User: The target is a Rieske (2Fe-2S) protein from Planctomycetota: MFLRPRRATKSGAMEMVAPYRVNELRPDSEGNWPPPFNFGGKPCMVVVTPDGEVLAFNAICTHLDCTVLYRPGESDIFCPCHNGVYDLHGRNISGPPPRPLEQYKVTLRGTPGQEEIIVSRSS

The starting minibinder is: QSEEDRVMYLKWKMRNLIAKHPKSPELQQMAEELAFGDLNEKELRKLYRRMKKIVRELKAKAAAQ

The two are predicted to dock like this:
């Protein structure tokens, strides 16, 4: 008990409900994937793999502290600062990134196709 | 609403534009400025205007092909 983190603050939260449901995970009219949201003081991104798996990552590039983004047309995760590339499982596949993106746990809750997306840190 | 929310959203829009033109050296330089420049909202909107001009020129060049 004495080793537990303080009650959740924005920067210390262990889990949160994403600000969109599974059915909202699609490009907008400009082709842009939903923006990252603040989870524990860091940008969190959610992607959907071609086989339908919903995954969440810390969107901070593992090379330097640039924010990465999902490119739907390229089916990858791109760091714009030094052209780092990750696959949709967060694995570094091209350019300077020395290791995979930090992955968060995803739990889906509610009506199939319209689930709430709960992201959490591994304990 | 808040300045933090407006800044975060604007940076997101700018990163998406940069990512759509990954071979542009000028946009890549702006990506570094965006990430490391510690820009306030006013400075960020000025950078965004410059970025939009570059993107218009890139689109016009592509359309002329």
């Amino acid at each position: 008990m004495f080793l537990r983190p303080r009650r959740a603050t924005k920067s210390g939260a262990m889990e949160m409900v994403a600000p969109y449901r599974v059915n909202e995970l699609r490009p907008d009219s400009e082709g842009n994937w939903p923006p990252p949201f603040n989870f524990g003081g860091k940008p969190c991104m959610v992607v959907v793999t071609p086989d339908g798996e919903v995954l969440a990552f810390n969107a901070i590039c593992t090379h330097l502290d640039c924010t990465v983004l999902y490119r739907p047309g390229e089916s990858d995760i791109f760091c714009p600062c030094h052209n780092g590339v990750y696959d949709l499982h967060g694995r570094n596949i091209s350019g300077p990134p020395p290791r995979p993106l930090e992955q968060y746990k995803v739990t889906l809750r509610g009506t199939p196709g319209q689930e709430e997306i709960i992201v959490s840190r591994s304990s | 609403q808040s300045e933090e929310d407006r800044v975060m959203y604007l940076k997101w829009k700018m990163r998406n534009l940069i990512a759509k033109h990954p071979k542009s050296p000028e946009l890549q330089q702006m990506a570094e400025e965006l990430a490391f420049g510690d820009l306030n909202e006013k400075e960020l909107r000025k950078l965004y205007r410059r970025m939009k001009k570059i993107v218009r020129e890139l689109k016009a060049k592509a359309a002329a092909q």

Where is the site?

Reply: It spans target loops around E30–P36, L64–T67 and P80–H82, plus strand residues including N38, L69, F78 and N83. All structures and binding outcomes here are computational estimates, not measurements.

User: What is the expected affinity change for S2T/Q28K/F36K/R50E?

Reply: A decrease, so the start remains the baseline. On binder helix 2, F36 originally rests against target L64 and C66, while Q28 grazes target P80–N83. Binder S2 and R50 make no lasting contact. Lysine may suit the nonpolar L64 patch poorly, but the variant cannot be placed reliably.

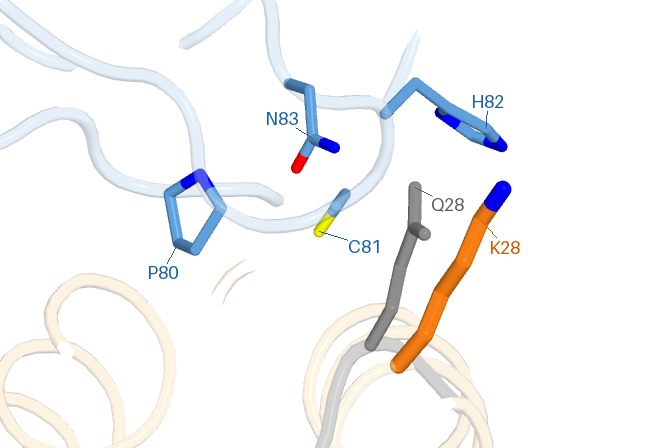
Q28K near target P80–N83, with the old side chain gray, the new one orange and target residues blue. In every panel, a dashed line is a polar contact in that particular model; the text follows the consensus of the predictions, so the two can differ.

User: Consider I18P/A19Q/A31V/E32A. Does it raise, lower or preserve binding?

Reply: It lowers predicted binding sharply. In the baseline, binder I18 and A31 touch target P80, A19 meets target L69, R71 and F78, and E32 hydrogen-bonds to target H82. No dependable pose emerges. Proline could disrupt helix 1, though this round cannot isolate it.

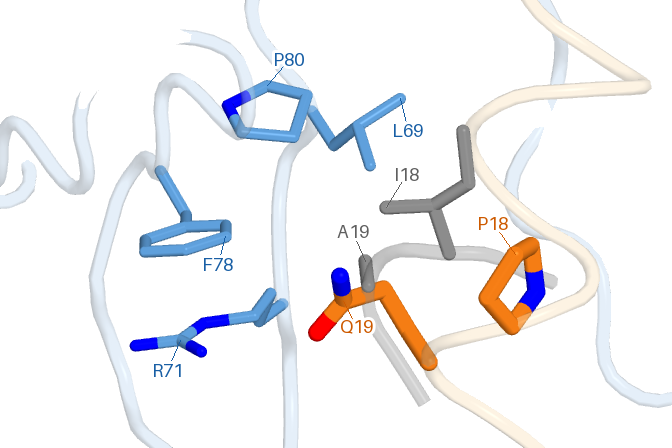
A19Q and I18P with target L69, R71, F78 and P80.

User: Is M8S/F36H predicted to be the better binder?

Reply: No, it is predicted comparable, and the baseline stays. Binder position 36 trades packing against target L64 and C66 for a hydrogen bond to the L64 backbone, perhaps an even exchange. Neither residue at binder position 8 engages steadily.

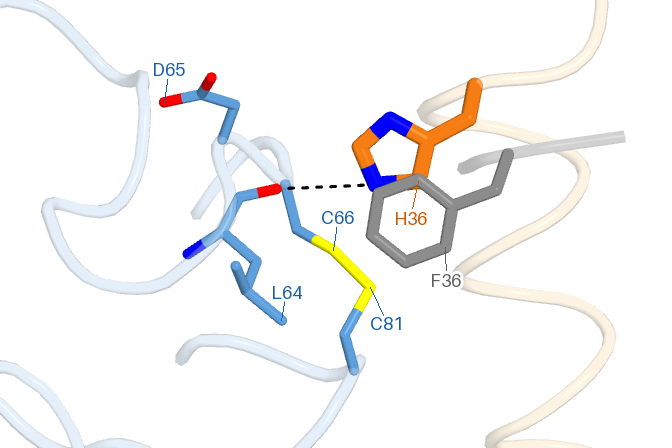
F36H with target L64–C66 and C81.

User: Would R15K/A19S/Q28E/F36W make a stronger or weaker binder?

Reply: Weaker, by prediction. These replacements alter binder R15, which lies against target T67 and P80, and the nonpolar contacts of binder A19 and F36. With the new pose uncertain, the cause is unresolved.

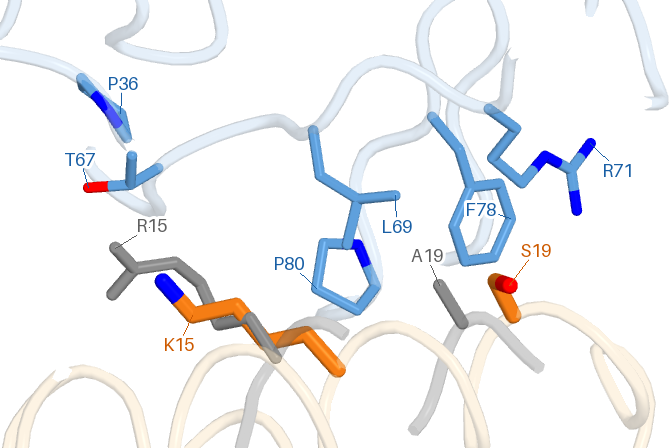
A19S and R15K with target T67, L69, F78 and P80.

User: Does A19W/Q28Y weaken binding?

Reply: Yes, modelled binding falls greatly, and no clear arrangement emerges. Tryptophan may be too large where binder A19 meets target L69, R71 and F78, although the tyrosine could also contribute.

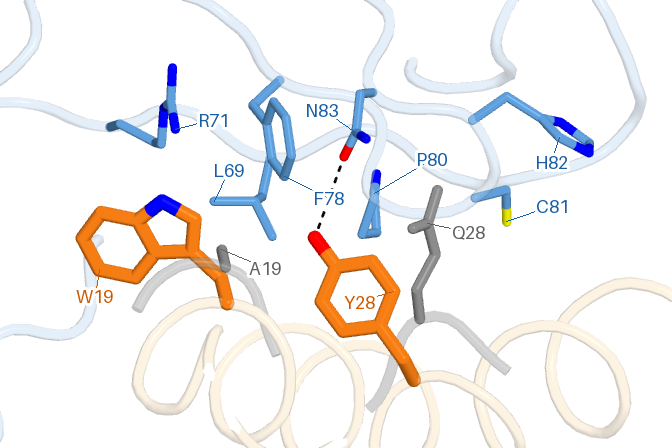
A19W and Q28Y with target L69, R71, F78 and P80–N83.

User: How does R15Y stack up against the baseline?

Reply: Far ahead in predicted binding, and it becomes the baseline. Where arginine on helix 1 touches target T67 and P80, tyrosine also reaches C66, L69 and C81. Its broad ring plausibly covers this largely nonpolar surface better. The binder shifts, bringing its E4, D5 and M8 onto target N38, while its N16 leaves target N32 and its A19 leaves target L69 and R71.

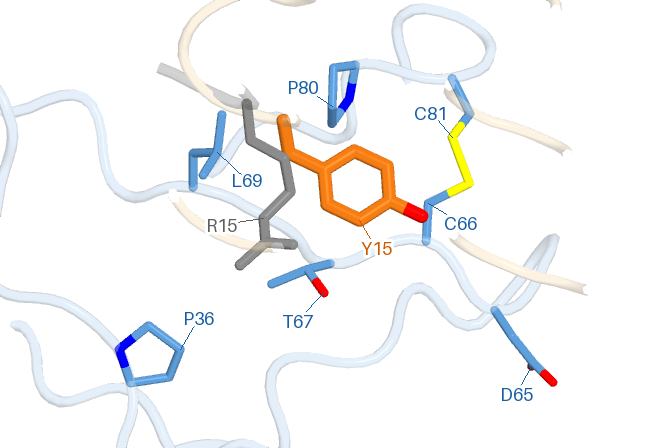
R15Y with target C66, T67, L69, P80 and C81.

User: What affinity change is expected for Q28K/A62E?

Reply: A predicted increase, so both carry forward. Binder Q28 by now hydrogen-bonds to the target P80 backbone. Lysine keeps that bond, lies against target C81 and bonds to N83. The binder's P22 backbone also bonds to target N83, and its N16 regains target N32. Binder position 62, on helix 3, has no steady contact, so lysine is the likelier contributor, though it is not tested alone.

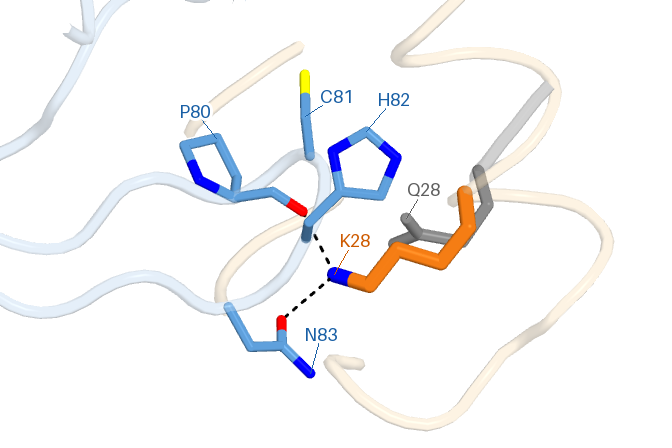
Q28K with target P80–N83.

User: Consider K28R. Is binding raised, lowered or preserved?

Reply: Lowered, in the prediction. Arginine only brushes target C81 and N83, losing lysine's hydrogen bonds, and binder P22 loses its bond too. The charge is unchanged, which suggests that lysine's shape matters.

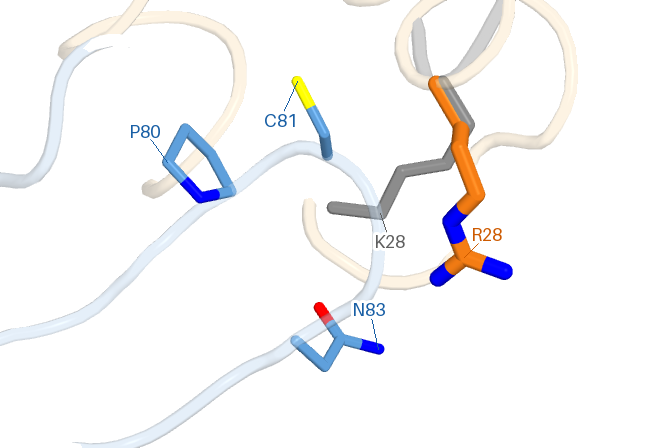
K28R with target P80, C81 and N83.

User: Is Y9I/K20Y predicted to bind better?

Reply: No, predicted worse. Binder I9 still touches target P35, but Y20 gives up lysine's hydrogen bonds to the target E30 backbone and N32. Binder W12 and N16 also lose target N32, suggesting that K20 helps hold this loop.

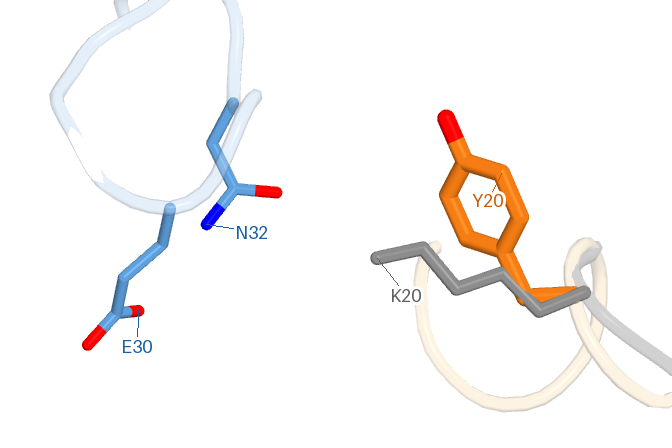
K20Y with target E30 and N32.

User: Would you call E4I/I18L/K20L/E32M stronger or weaker?

Reply: Weaker, as computed. Binder L18 retains contact with target P80, but the other replacements remove hydrogen bonds to target N38, E30, N32 and H82. Nonpolar side chains cannot supply those bonds, a plausible cost even though binder M32 still rests on target H82.

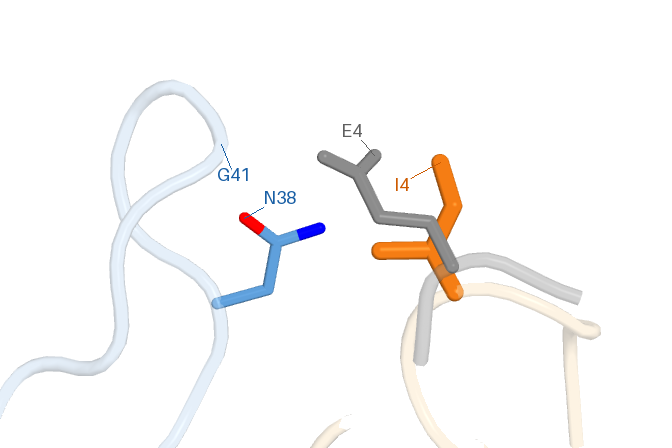
E4I with target N38 and G41.

User: Does D5Q/M8L/P22I/A31F weaken binding?

Reply: Yes, the predicted loss is large. In the baseline, binder D5 and M8 meet target N38, loop residue P22 bonds to target N83, and A31 sits against target C81. Phenylalanine might crowd that last contact, but there is no trustworthy pose to confirm it.

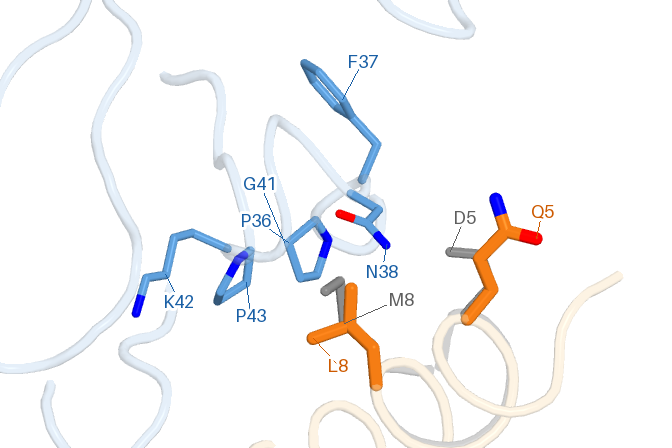
M8L and D5Q, laid onto the earlier pose, with target P36–N38 and P43.

User: How does E4F compare with the baseline?

Reply: Roughly level in modelled binding, so it is not kept. The ring, early in helix 1, lies against target N38 and G41, while binder positions 4 and 5 lose their hydrogen bonds to N38. Added packing may offset the lost bonds.

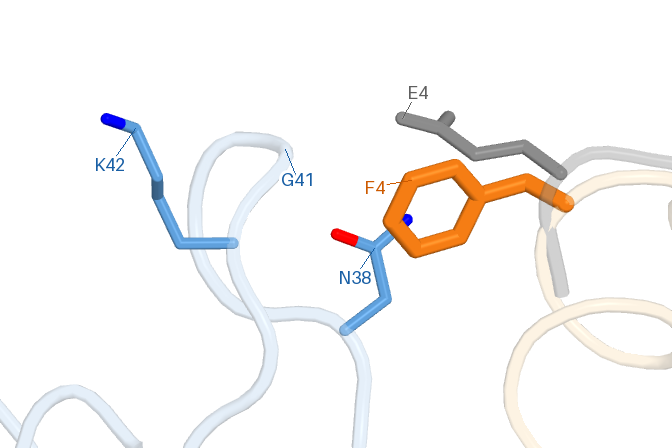
E4F with target N38, G41 and K42.

User: What is the expected affinity change for E4F/A19T?

Reply: None to speak of, and the baseline stands. Binder F4 exchanges a hydrogen bond for packing along target N38, G41 and K42, and T19 keeps alanine's contact with target F78. Binder I18, P22 and A35 lose contacts, perhaps cancelling any gain.

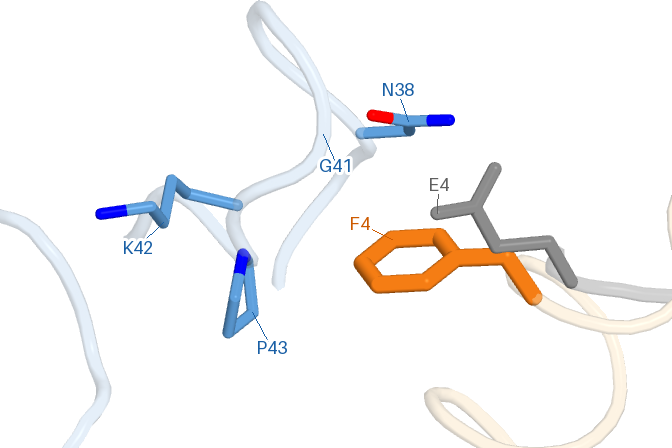
E4F with target N38 and G41–P43.

User: Consider E4K/I18D/A19S/K28E. Does binding rise, fall or hold?

Reply: It is predicted to fall steeply, with no reliable placement. Binder D18 puts charge where isoleucine covers target P80, and E28 cannot donate lysine's hydrogen bonds to target P80 and N83. Either could hurt, as could the other replacements.

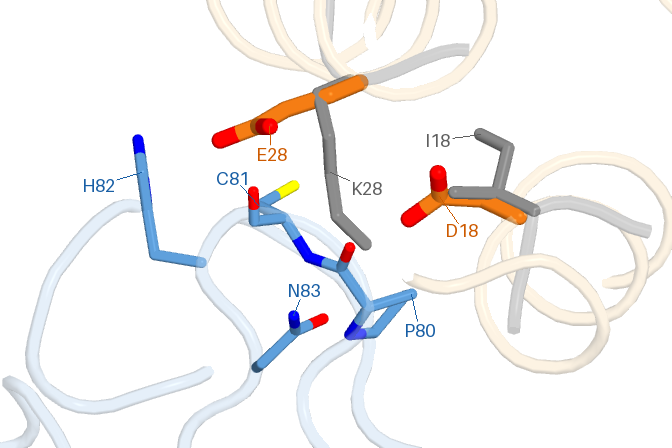
K28E and I18D, laid onto the earlier pose, with target P80–N83.

User: Is M8Q/N16I predicted to be the better binder?

Reply: No, predicted worse. Binder Q8 adds a hydrogen bond to the target P36 backbone, and I16 still touches target N32 and L69. The cost may lie elsewhere, since binder E4 and K20 lose their bonds to target N38 and E30, respectively.

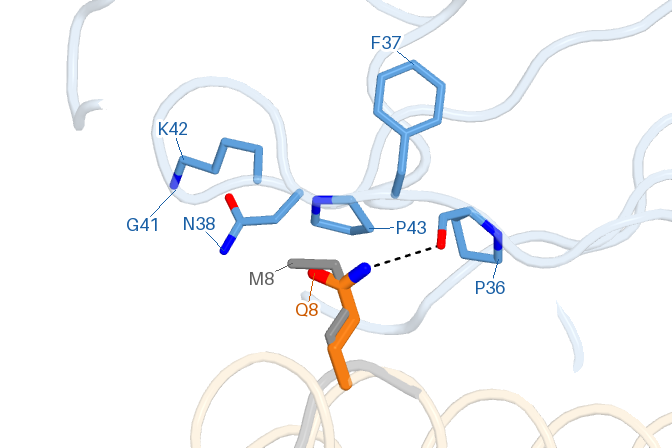
M8Q with target P36–N38 and P43.

User: Would E4F/D5E/K23N/Y48L give a stronger or weaker binder?

Reply: Stronger, by prediction, and it becomes the baseline. Binder F4 and E5 lie against target N38 instead of hydrogen-bonding to it, with F4 also reaching target G41. Binder M8 gains target P36, and W12 bonds to the target W33 backbone. Binder positions 23, in a loop, and 48, on helix 3, have no steady contact before or after. E4F alone is about neutral, so the other replacements presumably matter, but this round does not show which.

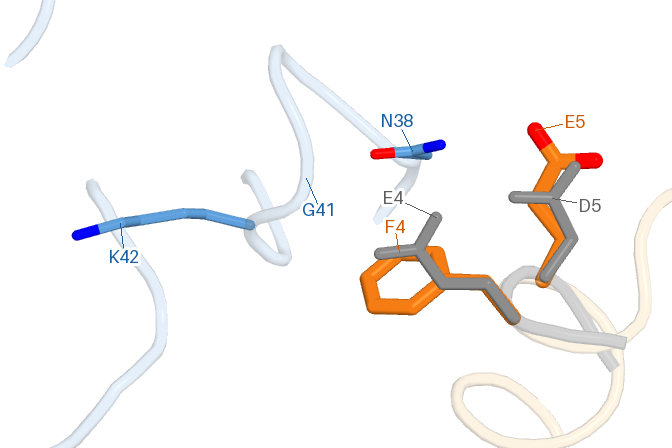
E4F and D5E with target N38, G41 and K42.

User: Which design is best overall?

Reply: The one carrying E4F/D5E/R15Y/K23N/Q28K/Y48L/A62E, with a confidently modelled interface and far better predicted binding than the start: QSEFERVMYLKWKMYNLIAKHPNSPELKQMAEELAFGDLNEKELRKLLRRMKKIVRELKAKEAAQ

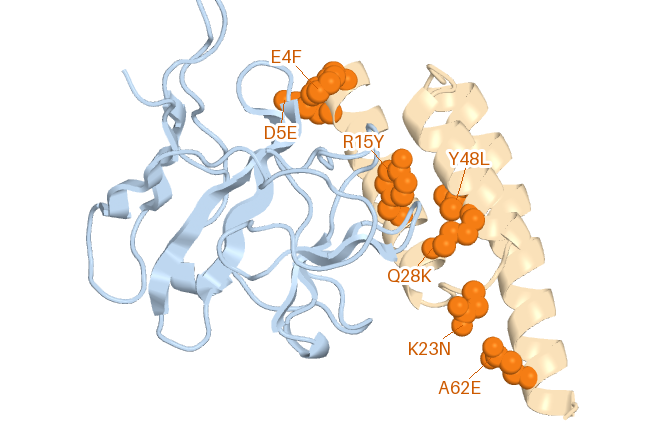
The final complex, with the target pale blue, the binder pale orange and side chains that differ from the start as orange spheres.

User: What does this target want from a binder?

Reply: The predictions most clearly favor tyrosine at binder position 15, covering target C66, T67, L69, P80 and C81, and lysine at 28, bonding to target P80 and N83. Combined replacements also support keeping binder K20 for the target's E30 and N32, a nonpolar residue at binder position 18, and small side chains at 19 and 31.

Binder W12, never varied, lies along target N32–P36. On helix 2, E32 bonds to target H82 and F36 meets target L64. Around target N38, the favored design uses packing from binder F4, E5 and M8.

The predictions disfavor arginine at binder position 28. Less certainly, because these replacements come in groups, they argue against proline or aspartate at 18, bulky rings at 19 or 31, glutamate at 28, and giving up lysine at 20.